User: The target is lactoylglutathione lyase from Pseudomonadota: MNTEITSSNTPHAILYTMVRVKDLDRSLRFYCDALGMQEMRRETFADAKFTLVFVGYANSSALIELTYNWGDNSYSHGTGYGHIALEVQNIQQVCNHLSEFGIKIVRAPGPMKMAPDETAEREIIAFIEDPDGYKIELIQAP

The starting antibody Fv is: VH: QVQLVQSGAEVKKPGSSVKVSCKASGGSFSDNPIHWVRQAPGQGLEWIGRIMPFFDTLNYNQKFKGRATITADKSTSTAYMELSSLRSEDTAVYYCARVVPTRSYPRYYWGQGTLVTVSS VL: QIQLTQSPSSLSASVGDRVTITCSASSSIVNVYWYQQKPGKAPKAWIYYTNNLESGVPSRFSGSGSGTDYTLTISSLQPEDFATYYCQQIYNNDLTFGGGTKVEIK

Predicted starting complex, target first:
């Protein structure tokens, strides 16, 4: 049994999280135009009839893979996976911009109801919803 | 170049419905929210609701929920607001307003207004 | 559902006077827009993002504020400034207007 964990015998990075999207243009409008992400990579697999688009922020290695299976598809995201979280500098300004852009705000900006202890400052959060119903948490930077 | 042209004035009886149109030009119609706002004679501005055609999302002022119906036709670049069960207090000028992003801020462009008169 | 309360609802002032209009929100908001409306006309965009003048708006107009309290100021009132002024905000998908402030020239 190996008792030592090293970079040679374990994975060393999370590259991206994938979500399936019904309409690639709607998703790109949401992630790129509204949320300011950049399209980093696009791969089309014509034989298998799907397109992958990887989006993220220029200063971060964290990506979201948007998987578009060609055709008329629908998906559920189940009960076990929650959301992707994005850091924001001014959550009220971001939510105002998103509201004017027509994005659905499903939980208004405000402190969390709970804190890890009674003296801790509460994180300021909001929730928005992408075009496929995936929840995204916005968290104000400390 | 962004222009909003609304349908003409209407006279309606109480209990009927009215449907006001707002034809948009300039920019991509589906990419921008369209709001509906009314102003009764001598009164202030009152928000009715909005539609975002690209995401097909709607929000209504709670006061009008159940009576107002906002729709959009992307093929004609036209938004509609229908108000049912009309009463005399619904007499107002009805405006559409389109939110178009600029580099610095979302700019609001207004239609010319549509007078709706509700009288018996 | 944020309510905006404008004060005063109307005022009379002389040419050259400094005029201040307030817009108070029922809870903290991010920004306000200001509109000028003349009788029989649609509202006209005047100030965006609290303190930025729309193109063509005279420099005697200014806006300020944060949180719940916002103001529009005319440093030296002119005859063409006779109008009703409205504040407006959007927050959490809801758009609301203040009740308006009618400015009359003595």

Where do they meet?

Model: All structures and outcomes here are model predictions, not measurements. Numbering is sequential along each chain. The site spans two helical stretches of the target, around R29 and E100, and nearby loops. Heavy-chain F55 nestles among target R29, F30, I103 and P131, while the light chain covers target Q92, Q93, N96, S99 and E100.

User: How does light-chain S28T + I90Y fare?

Model: The calculation disfavors this mutant, so the starting design remains the parent sequence. Light-chain S28 only grazes target Q92, whereas light-chain I90 rests against target S99 and E100. Tyrosine may be too large there, but the mutant cannot be placed reliably, so its contacts are unknown.

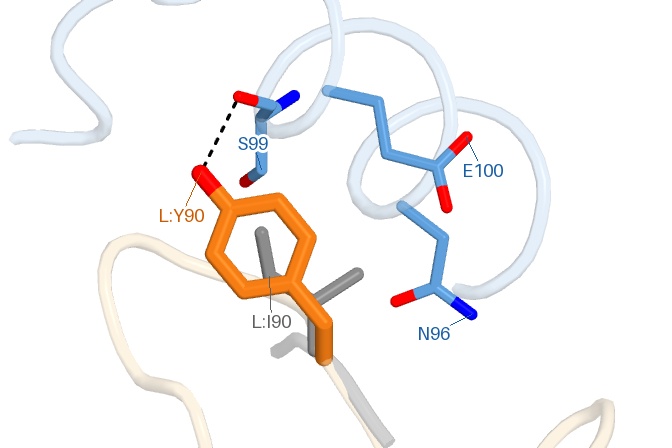
Light-chain I90Y, with the old side chain gray, the new one orange, and target N96, S99 and E100 blue. Here and below, any dashes link polar atoms that lie close in one sampled model; the discussion ignores those that don't recur across predictions.

User: What about heavy-chain D31Q + light-chain Y33W?

Model: It is predicted to be damaging. Heavy-chain D31 forms a salt bridge with target R29, and light-chain Y33 hydrogen-bonds to target E100. The replacements remove a negative charge and a hydroxyl. Either loss could matter, though the mutant's position is too uncertain to tell.

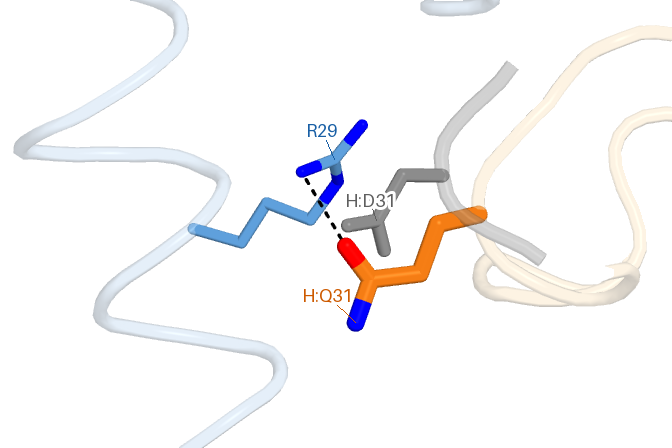
Heavy-chain D31Q beside target R29.

User: And heavy-chain P106A + light-chain Y91E?

Model: This mutant is strongly favored by the calculation and becomes the parent sequence. Light-chain Y91 lies against target P109; glutamate instead meets target Q92 and N96, hydrogen-bonding to the former, and plausibly suits those amides. Heavy-chain A106 touches target E100 as proline does. Elsewhere, target R29 loses its salt bridge to heavy-chain D31 but gains a hydrogen bond with heavy-chain N32. Neither replacement can be credited alone.

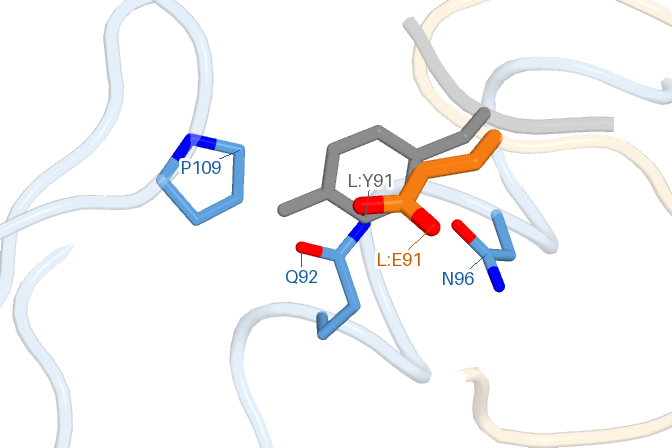
Light-chain Y91E with target Q92, N96 and P109.

User: What does heavy-chain M52I + light-chain Y49T do?

Model: It is predicted to destabilize the complex severely. Heavy-chain M52 leans on target G102, and light-chain Y49 hydrogen-bonds to target H97. No dependable arrangement emerges for the mutant, but threonine may be too short for that bond, and branched isoleucine may fit less readily than flexible methionine.

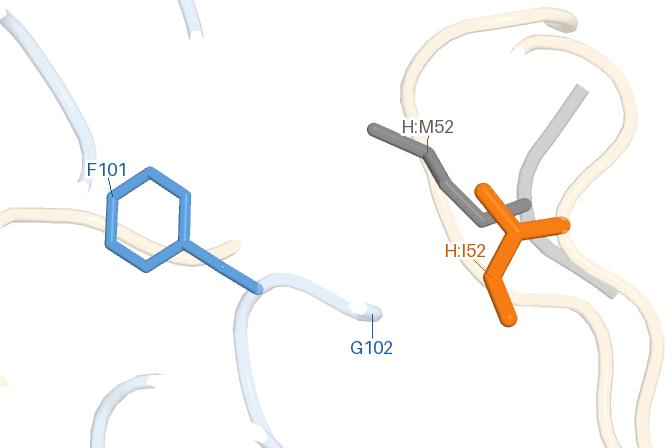
Heavy-chain M52I near target F101 and G102.

User: How about heavy-chain F54V + R103K?

Model: The pair is predicted to be tolerated, with essentially no change, and the parent sequence stays. At heavy-chain 54, valine keeps contact with target R26 but loses D25 and R29. Heavy-chain R103 hydrogen-bonds to the backbone of target C32 and M37, whereas lysine merely skims the area. These thinner contacts do not explain the even outcome.

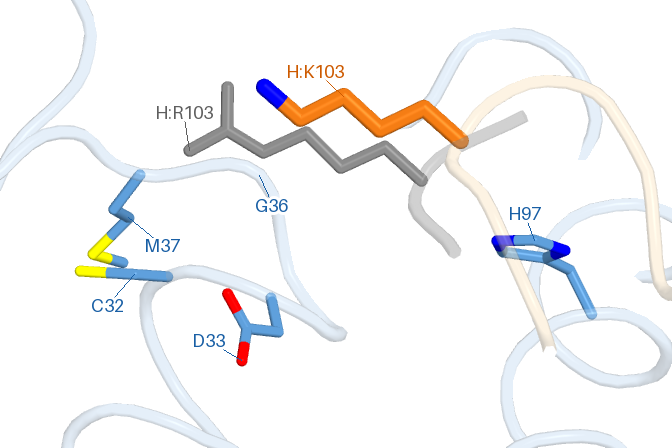
Heavy-chain R103K with target C32, D33, G36, M37 and H97.

User: What happens with heavy-chain R50Y + F54L?

Model: This is predicted to be advantageous, and both replacements enter the parent sequence. Heavy-chain Y50 sits against target G102, as arginine does. Heavy-chain L54 gives up target D25 but retains R26 and R29, whose aliphatic stems may suit leucine. The contacts do not reveal which replacement helps.

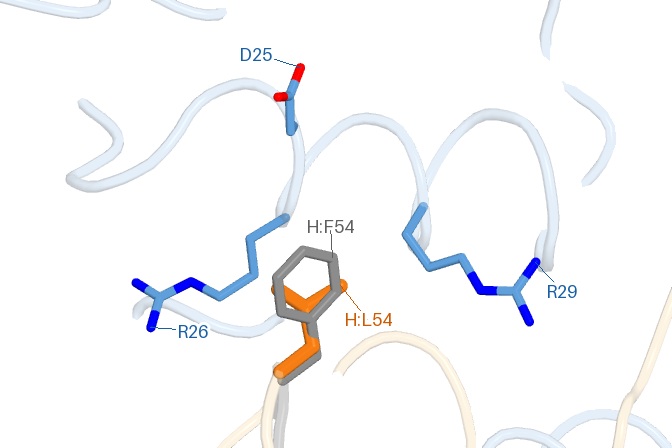
Heavy-chain F54L beside target D25, R26 and R29.

User: And heavy-chain P33L + light-chain V30H?

Model: The calculation strongly disfavors it. Heavy-chain P33 rests on target F101, while leucine meets target E100 and G102 instead. Histidine at light-chain 30 keeps valine's contacts with target Q92, Q93 and N96. Light-chain N92 also loses its backbone hydrogen bond to target S99. Removing the rigid proline may reshape its loop and unsettle the fit.

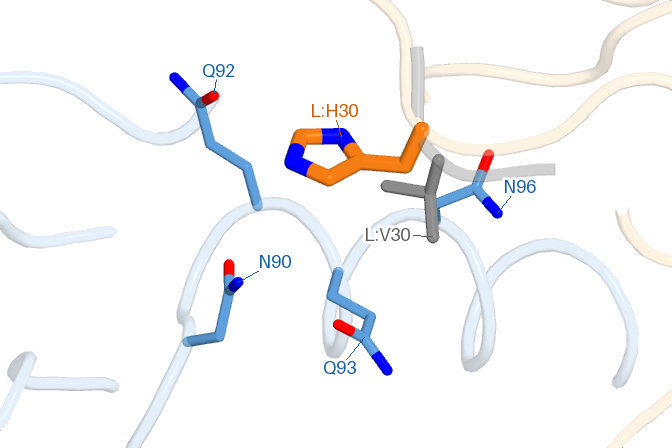
Light-chain V30H with target N90, Q92, Q93 and N96.

User: What about heavy-chain N32I + light-chain N93M?

Model: Severe destabilization of the complex is predicted. Isoleucine forfeits the hydrogen bond from heavy-chain N32 to target R29. Light-chain N93 hydrogen-bonds to target S99 and the backbone of I103 and I105, while methionine only lies along that stretch. Nonpolar contact seems a poor substitute for these bonds.

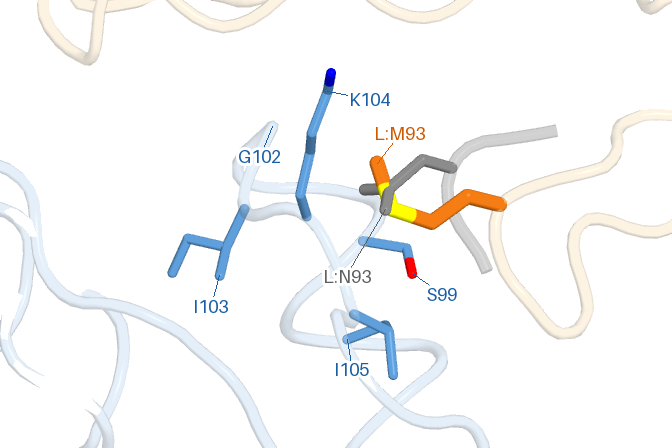
Light-chain N93M alongside target S99 and G102 through I105.

User: How does heavy-chain T57S + light-chain V30H compare?

Model: It is disfavored by the calculation. Serine preserves threonine's hydrogen bond to the backbone of target G102, and histidine again retains valine's neighbors, so the contacts offer no clear cause. Both mutants containing this histidine fall behind, which casts suspicion on it without isolating it.

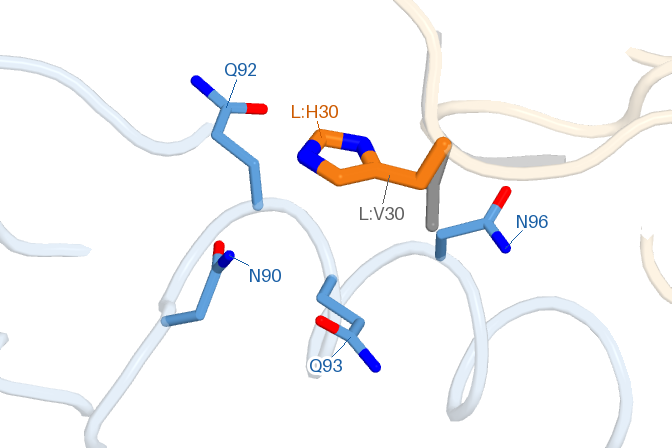
Light-chain V30H near target N90, Q92, Q93 and N96.

User: And heavy-chain L54I + light-chain V30I?

Model: These replacements are predicted to be damaging together. Heavy-chain 54 still touches target R26 and R29, and light-chain 30 still touches target Q92, Q93 and N96. Altered branching or added bulk might matter, but the unchanged partners leave the result unexplained.

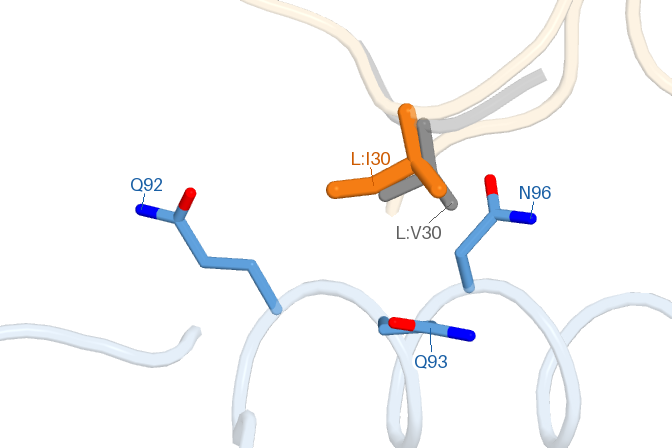
Light-chain V30I with target Q92, Q93 and N96.

User: What comes of heavy-chain L54K + F55Q?

Model: The mutant is heavily disfavored by the calculation, and its placement is unreliable. In the parent sequence, heavy-chain L54 adjoins target R26 and R29, which could repel lysine. Heavy-chain F55 reaches target F30, I103 and P131, a nonpolar patch that glutamine probably suits poorly.

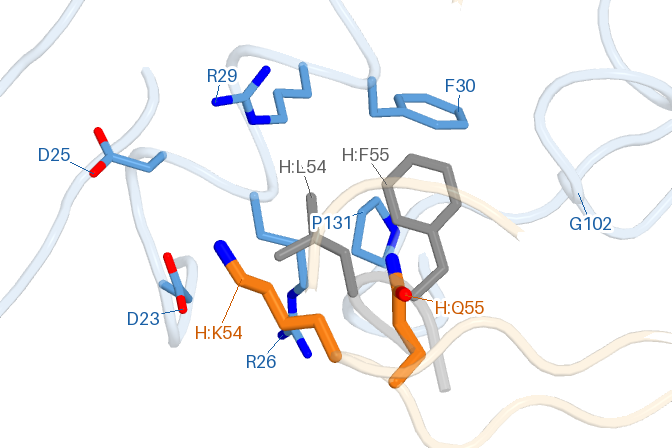
Heavy-chain L54K + F55Q with target residues including R26, R29, F30 and P131.

User: How about heavy-chain N32F + Y108F?

Model: It is predicted to destabilize the complex. Heavy-chain F32 just brushes target R29, where asparagine makes a hydrogen bond. Heavy-chain Y108 touches and hydrogen-bonds to target E100, but without the hydroxyl its ring has no lasting target contact. Either missing bond could contribute.

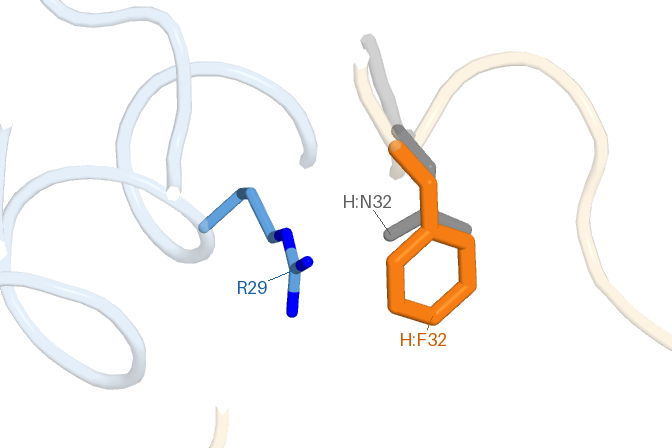
Heavy-chain N32F beside target R29.

User: What does heavy-chain F55Y + Y108R give?

Model: The pair is predicted to be highly damaging. Heavy-chain Y55 adds a hydrogen bond to the backbone of target F30 but leaves target R29, and heavy-chain R108 replaces tyrosine's contacts to target E100 with a salt bridge. Meanwhile, heavy-chain D31 and N32 lose hydrogen bonds to target R29, although the aspartate regains its salt bridge. The new polar links may come at the expense of the surrounding fit.

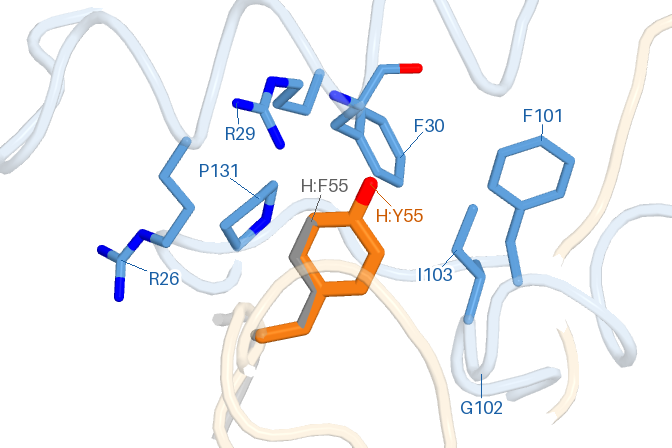
Heavy-chain F55Y with target residues including R29, F30, I103 and P131.

User: And heavy-chain Y50R + S104Q?

Model: This mutant is predicted to stabilize the complex and becomes the parent sequence. Heavy-chain 50 returns to arginine, still against target G102, and heavy-chain Q104, like serine, only grazes target H97. Farther away, heavy-chain F55 gains target F101, and light-chain I90 gains a backbone hydrogen bond to target N96, while some other contacts lapse. The local contacts do not explain the gain, which may be indirect.

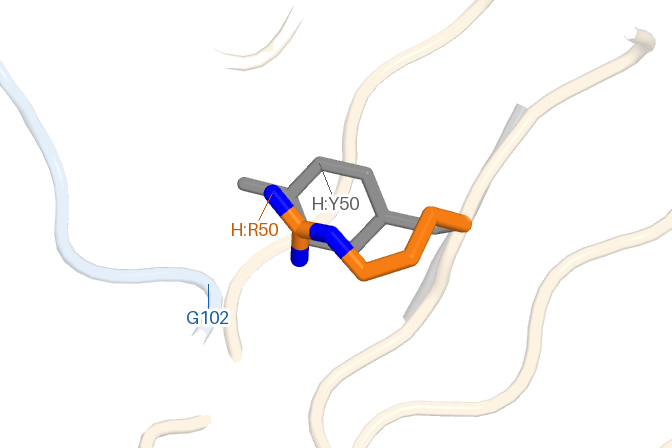
Heavy-chain Y50R next to target G102.

User: What about heavy-chain P101G + Y108F?

Model: It is strongly disfavored by the calculation. Heavy-chain P101 rests on target E100 and F101, its backbone hydrogen-bonding to target R29, while heavy-chain Y108 bonds to target E100. Neither new residue maintains a target contact, and heavy-chain T102 and R103 lose hydrogen bonds too. Glycine may loosen a loop that proline holds in shape.

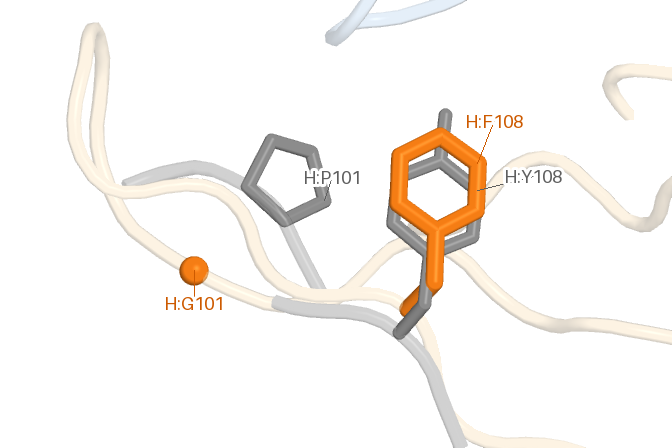
Heavy-chain P101G + Y108F, with the old binder overlaid on the new pose and no target residue near enough to draw.

User: How does heavy-chain D31I + F55L fare?

Model: The prediction is that it greatly destabilizes the complex. Heavy-chain I31 keeps the backbone hydrogen bond to target R29. Heavy-chain L55 retains target I103 and P131 but loses R26, R29, F30 and F101. Leucine probably underfills the ring's space, though its effect is not isolated.

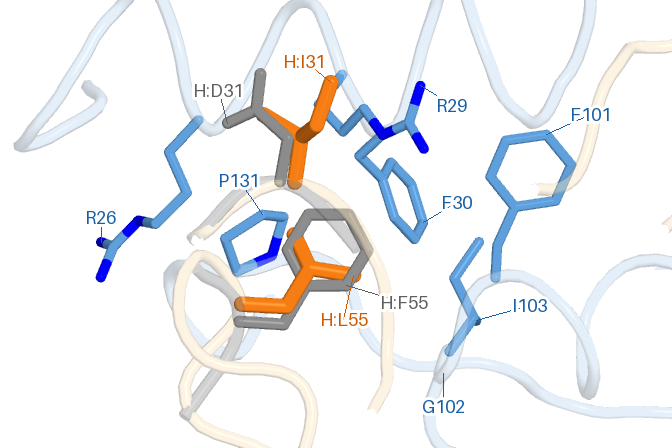
Heavy-chain D31I + F55L with target residues including R26, R29, F30, F101, I103 and P131.

User: Which variant ranks highest overall?

Model: The one carrying heavy-chain F54L + S104Q + P106A and light-chain Y91E. The calculation favors it strongly over the start, and its interface is predicted with confidence.

Its sequence is: VH: QVQLVQSGAEVKKPGSSVKVSCKASGGSFSDNPIHWVRQAPGQGLEWIGRIMPLFDTLNYNQKFKGRATITADKSTSTAYMELSSLRSEDTAVYYCARVVPTRQYARYYWGQGTLVTVSS VL: QIQLTQSPSSLSASVGDRVTITCSASSSIVNVYWYQQKPGKAPKAWIYYTNNLESGVPSRFSGSGSGTDYTLTISSLQPEDFATYYCQQIENNDLTFGGGTKVEIK

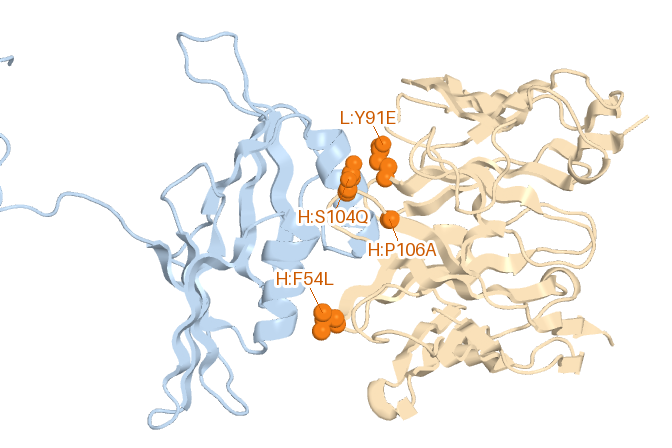
The whole final complex, with the target pale blue, the binder pale orange, and side chains that differ from the start as orange spheres.

User: What does this target want from a binder?

Model: Because replacements come in pairs, preferences at single positions are inferences. The predictions favor phenylalanine at heavy-chain 55, against target F30, F101, I103 and P131, and prolines at heavy-chain 33 and 101 beside target F101. Around that core they favor hydrogen-bonding side chains: tyrosines at heavy-chain 108 and light-chain 33 for target E100, tyrosine at light-chain 49 for target H97, and asparagines at heavy-chain 32 and light-chain 93 for target R29 and the target I103 backbone, respectively.

They also favor glutamate at light-chain 91 together with alanine at heavy-chain 106. Heavy-chain 50, 54 and 103 allow some variation, with leucine at 54 in the leading variant. Mutants are disfavored when they enlarge light-chain V30 or I90, remove those prolines, strip the hydrogen-bonding groups, or make heavy-chain F55 smaller or more polar.